# Designing an antibody against a rhodanese domain-containing protein

The target is a rhodanese domain-containing protein from unclassified Candidatus Saccharibacteria, or possibly one domain of it: MKRIIIDVREPHEYEEDHVEGALNIPPAELLAGAKKLDDVAKDAELILYCKSGSRSNVSIQILKSLGFTNLVNGINAGQVQKKYM

The starting antibody Fv, numbered sequentially along each chain, is: VH: DVQLQESGPSLVKPSQTLSLTCSVTGDSITKRDHSWIRKFPGNRLEYMGYVTKEGITFYNPSLKSRISITRDTSKNQYYLDLNSVTTEDTATYYCANGNYKYWGQGTLVTVSA VL: DIVLTQSPATLSVTPGNSVSLSCRASQSVLYQLHWYQQKSHESPRLLIKFATKLVSGIPSRFSGSGSGTDFTLSINSVETEDFGMYFCQQLLYRPSTFGGGTKLEIK

Structure prediction before any mutation:
């Protein structure tokens, strides 16, 4: 399974622009159980990003509590494009 | 209001390089990603690649050795070069913005001897 | 690459009737699926984004449903301007891929 990119910014930020193929799952939605990830294996590689990496770091902790084991803080869209695409 | 328009030759000979320009008005190409997509005879669409607002490119692996996407931010244009074309590259070529809401009108490029 | 299979290939309908078009992915693409209409000599027109979200300016007779591998575009009370090609596109995995299309034509 290829890696999944997660934009943890707010919906209005995501709608303005985002990494091609990224899912939008803000921290509040992750805390609610991350329904968008129900079909995603817990060992799938998830690359998270936001504006500065801060929301991504928090989101990684939430996703760990949901059982995900392969989590990368991609920091921001530019870093994700450069390093993980 | 955002507008995209493709321009370039309508006929290219086999083994030559197909070169197209997408001119963008109403938005800066430095604000969002932009892509090239082509439609073959028989209605098959193929995603070719994109350039990000930062200038980073992605190419469909099926085209990676032949494709180049570049841009000129001062002209608000981005470009497609497809090397070593064959008749199988005959298609209508579209440029589109990164959320796929705005597309150019398309330009038919025929590859023929 | 993710294969999107659209069915039927051609759908004949009398204006006023409702139709559903199917798009099936070879593996889950979650909610990352767009629907397009393309009429002759026109560029694709984005109708539905992210499986279910109607794009601003698109008539409400269009709707999308599904997630994962099975997606449906529905058109309630087809109008004459709705005839043309319909494509789905997945955007979860690179390269992004398109379905083979459904031609909607007058019966």
């Amino acid at each position: 399974m290829k890696r999944i990119i997660i934009d943890v910014r707010e919906p209005h930020e995501y709608e303005e622009d985002h990494v091609e193929g990224a899912l939008n799952i803000p921290p509040a939605e992750l805390l609610a159980g991350a329904k968008k990830l129900d079909d995603v294996a817990k060992d799938a590689e998830l690359i998270l990003y936001c504006k500065s990496g801060s929301r991504s770091n928090v989101s990684i902790q939430i996703l760990k509590s949901l059982g995900f084991t392969n989590l990368v803080n991609g920091i921001n869209a530019g870093q994700v494009q450069k390093k993980y695409m | 209001d955002v507008q995209l328009q493709e321009s370039g030759p309508s006929l290219v000979k086999p083994s030559q390089t197909l070169s197209l320009t997408c001119s963008v008005t109403g938005d800066s190409i430095t604000k969002r990603d932009h892509s090239w997509i082509r439609k073959f005879p028989g209605n098959r669409l193929e995603y070719m690649g994109y350039v990000t607002k930062e200038g980073i490119t992605f190419y469909n692996p099926s085209l990676k050795s032949r494709i180049s996407i570049t841009r000129d931010t001062s002209k608000n244009q981005y470009y497609l070069d497809l090397n070593s074309v064959t008749t199988e590259d005959t298609a209508t070529y579209y440029c589109a913005n990164g959320n796929y809401k705005y597309w150019g009108q398309g330009t038919l490029v025929t590859v023929s001897a | 690459d993710i294969v999107l299979t659209q069915s039927p290939a051609t759908l004949s309908v009398t204006p006023g009737n409702s139709v559903s078009l199917s798009c099936r992915a070879s593996q889950s693409v979650l909610y990352q699926l767009h629907w397009y209409q393309q009429k002759s000599h026109e560029s694709p027109r984005l109708l539905i984004k992210f499986a279910t979200k109607l794009v601003s300016g698109i008539p409400s007779r269009f709707s999308g449903s599904g997630s994962g591998t099975d997606f449906t575009l529905s058109i309630n009370s087809v109008e004459t301007e709705d005839f043309g090609m319909y494509f789905c596109q997945q955007l979860l995995y690179r390269p992004s891929t398109f379905g083979g299309g459904t031609k909607l034509e007058i019966k």

All structures and binding effects here are a computer model's predictions, not measurements.

## Round 1

What happens when heavy-chain H:Glu54 changes to Leu and light-chain L:Tyr93 to Trp?

Result: The antibody is predicted to bind much more tightly and becomes the template, the best design so far, on which new mutations are made. In CDR-L3, the larger ring keeps tyrosine's contact with the target's Lys2 and also reaches Ile4 (target residues carry no prefix). H:Leu54 only grazes Gly78 and Gln81. Nearby, H:Phe58 settles against Gln81 and Met85, while H:Tyr50 loses its hydrogen bond to Gln81. Extra nonpolar contact may explain the gain, though neither mutation is tested alone.

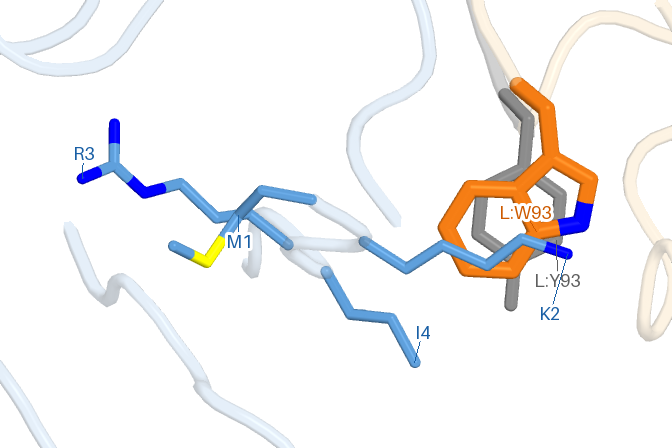
L:Tyr93 to Trp near Lys2 and Ile4, with the old side chain gray, the new one orange and target residues blue. These views use one predicted model apiece and draw its polar contacts as dashes; some don't hold up in repeat predictions, and the text doesn't count them.

## Round 2

How does H:Arg32 to Gln, in CDR-H1, affect binding?

Result: It is predicted to diminish binding, so the template stays. Arginine hydrogen-bonds to the backbone of Glu16, whereas glutamine only brushes Glu16 and Asp17. Giving up a positive charge beside two acidic residues is a plausible cost.

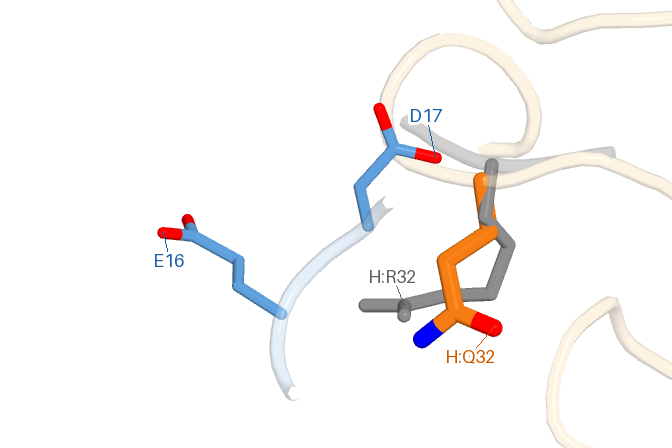
H:Arg32 to Gln beside Glu16 and Asp17.

## Round 3

What about H:Phe58 to Met, in CDR-H2?

Result: This variant is predicted to bind more weakly and is set aside. Phenylalanine lies against both Gln81 and Met85, but methionine keeps only Met85. Although H:Tyr47 gains a hydrogen bond to Glu20, the flexible side chain may cover this patch less well than a flat ring.

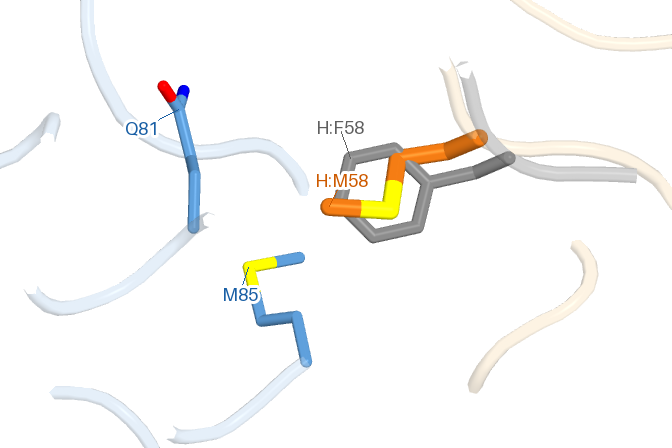
H:Phe58 to Met with Gln81 and Met85.

## Round 4

What comes of pairing H:Phe58 to Arg with L:Trp93 to Tyr?

Result: Predicted binding is sharply diminished, and neither mutation is kept. Arginine still touches Met85 and hydrogen-bonds to the backbones of Gln81 and Met85, but loses the ring's packing against Gln81. The restored tyrosine holds Lys2 without reaching Ile4. The new hydrogen bonds apparently cannot replace the packing lost at the two sites.

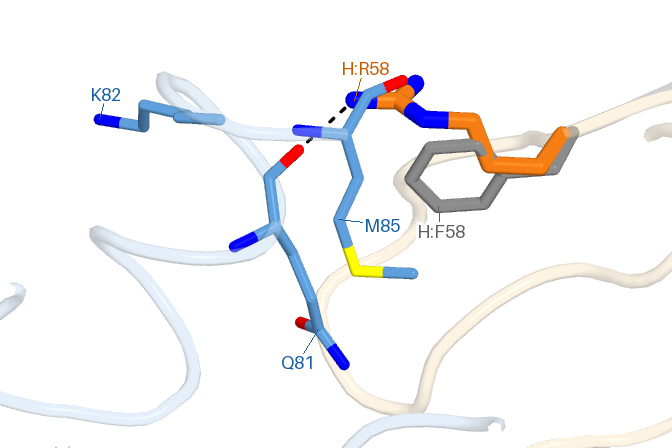
H:Phe58 to Arg near Gln81, Lys82 and Met85.

## Round 5

How do H:Tyr50 to Arg and L:Phe50 to Trp fare together?

Result: Binding is predicted to stay about the same, and the template stands. Arginine adds a salt bridge to Glu20, which tyrosine simply rests against. In CDR-L2, tryptophan keeps the Tyr14 contact, adds a hydrogen bond to it and reaches Glu15. H:Tyr100 loses its packing against Glu20, which may offset these gains.

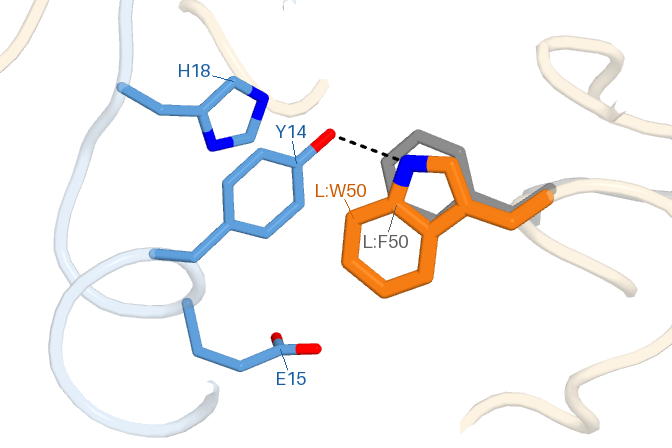
L:Phe50 to Trp among Tyr14, Glu15 and His18.

## Round 6

What does H:Asp33 to Tyr do in CDR-H1?

Result: Predicted binding hardly moves, so the mutation is not adopted. Aspartate sits near the like charges of Asp17 and Glu20. Tyrosine removes that mismatch, leans on Glu20 and hydrogen-bonds to Asp17 through its backbone. However, H:Phe58 loses its hold on Gln81 and Met85, possibly cancelling the benefit.

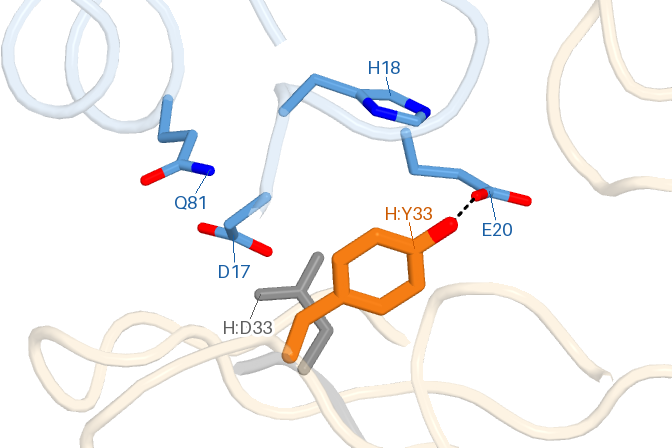
H:Asp33 to Tyr near Asp17, His18, Glu20 and Gln81.

## Round 7

What is the effect of H:Ile56 to His, in CDR-H2?

Result: The design is predicted to bind far more weakly, so isoleucine stays. It rests against both Gln81 and Lys82 on a target helix, while histidine retains only Lys82. A branched, nonpolar side chain probably fits their carbon-rich stems better than a polar ring does.

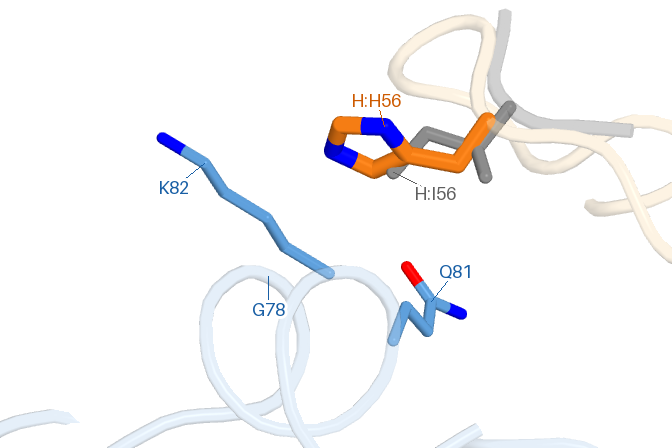
H:Ile56 to His beside Gly78, Gln81 and Lys82.

## Round 8

What if H:Arg32 to Gln is combined with H:Phe58 to Ser?

Result: The pair is predicted to diminish binding greatly and is dropped. Neither new residue keeps a stable contact, so the bond to Glu16's backbone and the packing against Gln81 and Met85 disappear. The loss exceeds that from glutamine alone in round 2, suggesting that the small serine adds its own cost.

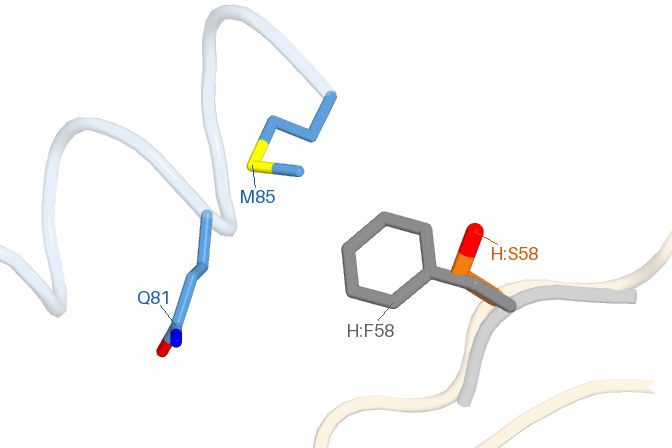
H:Phe58 to Ser with Gln81 and Met85.

## Round 9

How does the interface respond to H:Asp33 to Arg?

Result: The mutation is predicted to boost binding and enters the template. Where aspartate faces like charges, arginine forms salt bridges with Asp17 and Glu20. It also lies against His18 and hydrogen-bonds to that residue's side chain and backbone. H:Lys53 gives up its salt bridge to Asp17, and H:Phe58 its Gln81 contact. Since neutral tyrosine brings no net gain here, the complementary charge probably matters.

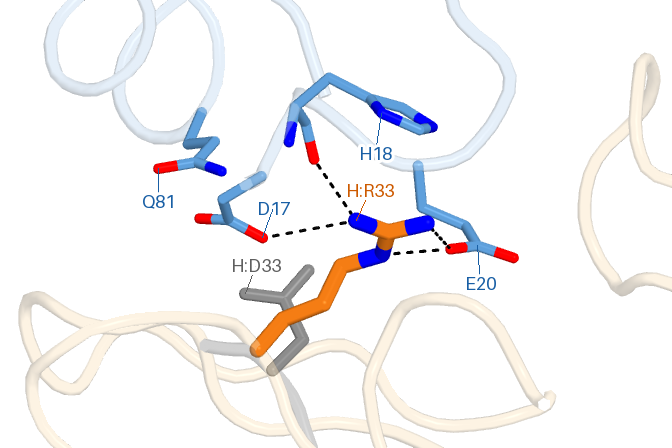
H:Asp33 to Arg near Asp17, His18, Glu20 and Gln81.

## Round 10

What follows from H:Leu54 to Ala plus L:Tyr31 to Phe?

Result: Predicted binding is essentially unchanged, and the template is retained. Alanine loses only a glancing contact with Gly78. In CDR-L1, phenylalanine meets Lys36 just as tyrosine does. Neither the leucine's bulk nor the tyrosine's hydroxyl seems important in this template.

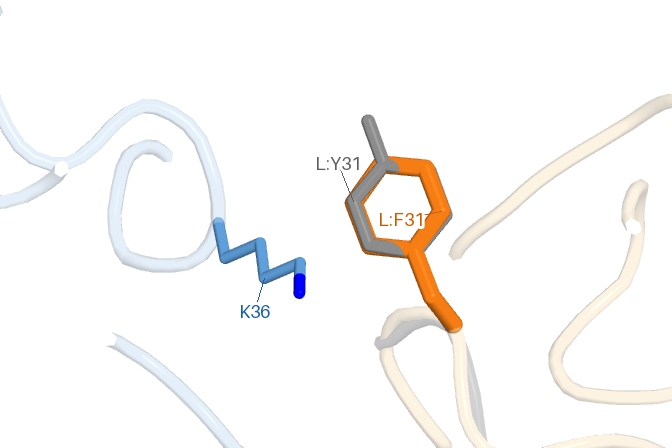
L:Tyr31 to Phe beside Lys36.

## Round 11

What does H:Lys31 to Arg bring to CDR-H1?

Result: The variant is predicted to bind about as tightly as the template and is not carried forward. Both side chains are positive and merely skim Glu16 and Asp17, so the target probably sees little difference.

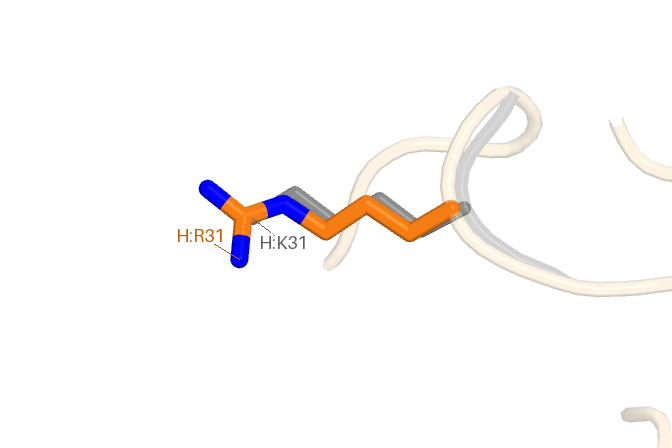
H:Lys31 to Arg, with no target residue close enough to draw.

## Round 12

How do H:Arg32 to Lys and H:Leu54 to Lys play out?

Result: There is no clear change in predicted binding, so the template holds. H:Lys32 stays against Asp17 but loses the bond to Glu16's backbone. H:Lys54 makes no lasting contact, while H:Tyr50 gains packing and a hydrogen bond with Gln81. Alongside round 2, this hints that charge matters more at H:32 than that particular bond, though the second mutation clouds the comparison.

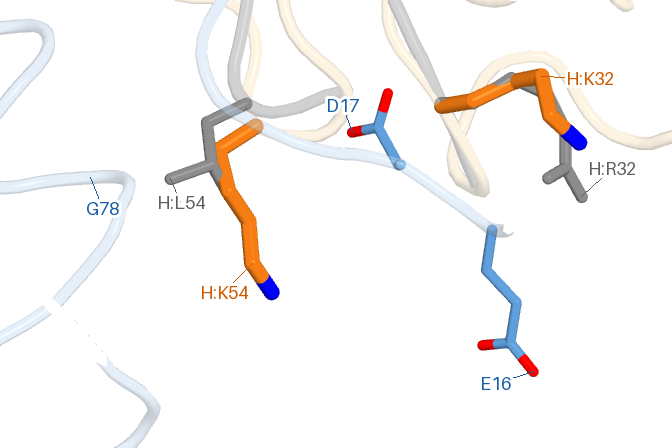
H:Arg32 to Lys and H:Leu54 to Lys, with Glu16, Asp17 and Gly78.

## Round 13

What happens with H:Thr52 to Leu and L:Leu92 to His?

Result: Much weaker binding is predicted, and both are discarded. In CDR-L3, histidine replaces faint contacts with hydrogen bonds to Lys2 and the backbone of Gly21. In CDR-H2, leucine touches Gln81 as threonine does. However, H:Arg33 loses its Glu20 salt bridge and part of its grip on His18. That disruption may outweigh the new bonds, and either mutation could be responsible.

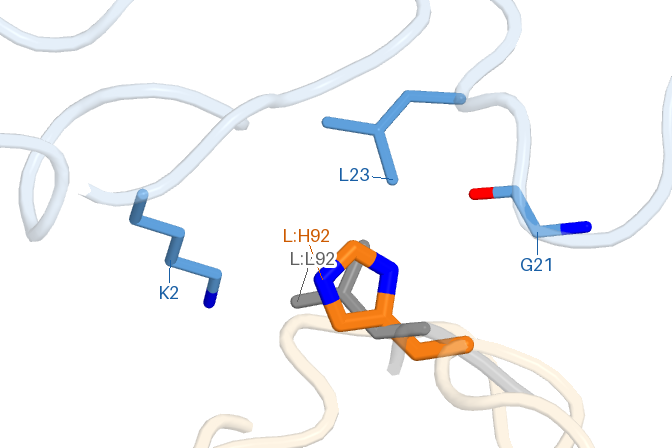
L:Leu92 to His near Lys2, Gly21 and Leu23.

## Round 14

Where do H:Leu54 to Asp and L:Arg94 to Gln lead?

Result: This design is predicted to bind more tightly and becomes the template. In CDR-L3, glutamine keeps arginine's contact with Met85 and adds one with Glu20. H:Asp54 has no stable target partner, but H:Tyr50 now rests against Gln81 and hydrogen-bonds to it. Those H:Tyr50 contacts also appear in round 12 without a gain, so the contacts explain this outcome only partly.

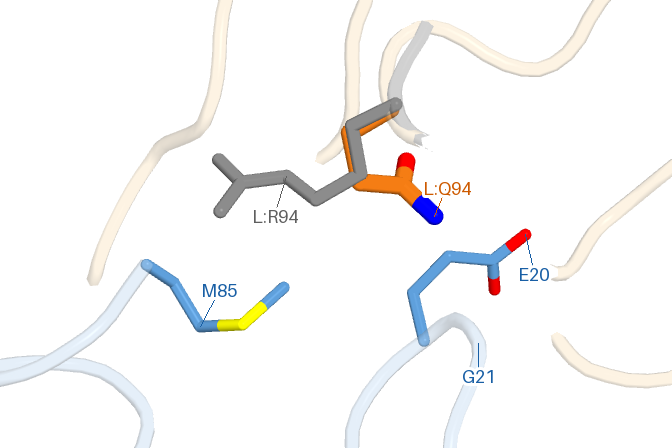
L:Arg94 to Gln with Glu20, Gly21 and Met85.

## Round 15

How does H:Tyr50 to Ala, in CDR-H2, compare?

Result: Alanine is predicted to diminish binding, so tyrosine remains. The ring spans Glu20 and Gln81 and hydrogen-bonds to the latter, while a methyl group holds neither. H:Tyr100 also loses its packing against Glu20. H:Phe58 regains Gln81 and Met85, apparently without making up the difference.

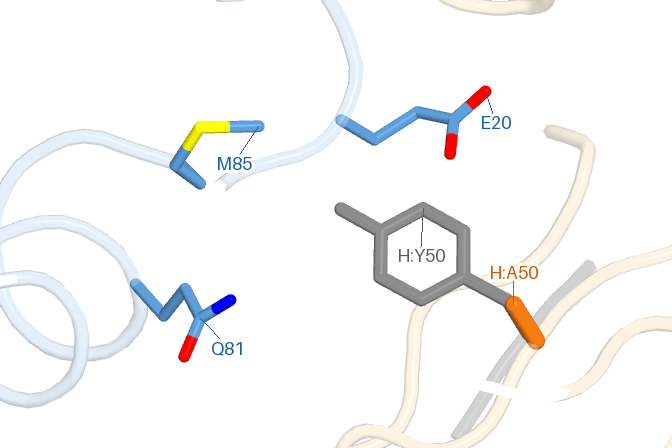
H:Tyr50 to Ala near Glu20, Gln81 and Met85.

## Round 16

What about H:Thr52 to Lys together with H:Tyr100 to Thr?

Result: Predicted binding weakens greatly, and the template is kept. Lysine trades threonine's Gln81 contact for a salt bridge to Asp17 and a bond to His18's backbone. In CDR-H3, threonine loses tyrosine's packing and hydrogen bond with Glu20. H:Arg32 and H:Arg33 lose contacts too. The missing ring, a disturbance from the long lysine, or both could be responsible.

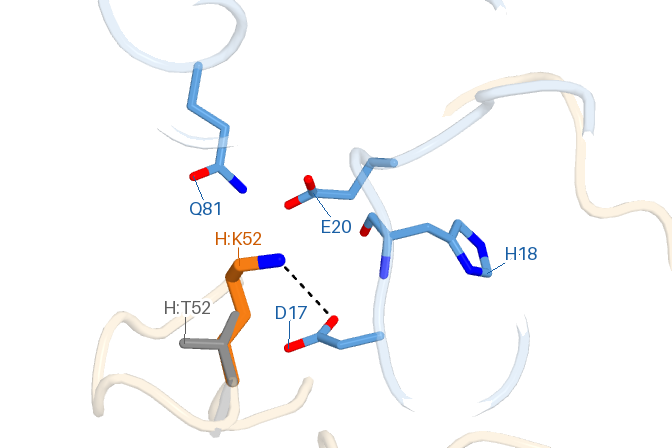
H:Thr52 to Lys near Asp17, His18, Glu20 and Gln81, with the old binder laid onto the new pose.

## Round 17

What do H:Tyr50 to Lys and L:Leu30 to Pro do together?

Result: They are predicted to diminish binding substantially, and neither is adopted. Lysine keeps Glu20 but lets go of Gln81. In CDR-L1, proline keeps Leu23 but exchanges Val40 for Lys36, and neighboring L:Tyr31 loses its contacts with Leu23 and Asn24. Proline's rigid backbone may reshape the loop, though its effect cannot be separated from lysine's.

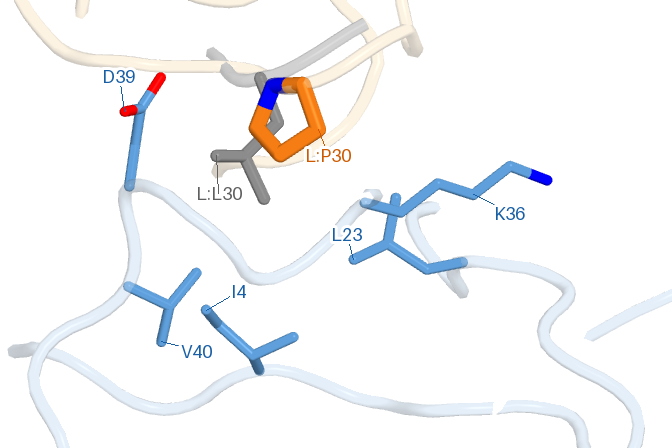
L:Leu30 to Pro among Ile4, Leu23, Lys36, Asp39 and Val40.

## What this target wants from a binder

The best design comes from round 14 and is predicted to bind far more tightly than the start, with a confidently modelled interface. It carries H:Asp33 to Arg, H:Glu54 to Asp (by way of Leu), L:Tyr93 to Trp and L:Arg94 to Gln.

Its sequence is: VH: DVQLQESGPSLVKPSQTLSLTCSVTGDSITKRRHSWIRKFPGNRLEYMGYVTKDGITFYNPSLKSRISITRDTSKNQYYLDLNSVTTEDTATYYCANGNYKYWGQGTLVTVSA VL: DIVLTQSPATLSVTPGNSVSLSCRASQSVLYQLHWYQQKSHESPRLLIKFATKLVSGIPSRFSGSGSGTDFTLSINSVETEDFGMYFCQQLLWQPSTFGGGTKLEIK

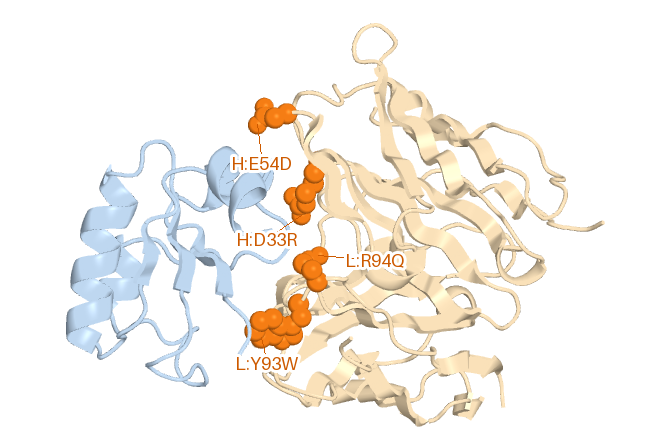
The final complex, with the target pale blue, the binder pale orange and side chains that differ from the start as orange spheres.

The predictions favor positive charge facing the target's acidic Glu16, Asp17 and Glu20: arginine at H:33, and arginine or perhaps lysine at H:32. Around Glu20, Gln81 and Lys82, they favor tyrosine at H:50 and nonpolar isoleucine at H:56. Phenylalanine is the preferred residue tried at H:58, although its contacts fade in the final model.

On evidence from paired mutations only, they also favor small H:Thr52, aromatic H:Tyr100 against Glu20, nonpolar L:Leu30 against Leu23 and Val40, broad L:Trp93 against Ile4, and neutral L:Gln94 beside Glu20 and Met85. H:31 and H:54 appear tolerant.

The predictions argue against an acidic residue at H:33, losing the charge at H:32, histidine at H:56 and stripping away the interface's aromatic rings. They also discourage longer side chains at H:52 and proline at L:30, tentatively, and give little reason to trade existing packing for extra hydrogen bonds.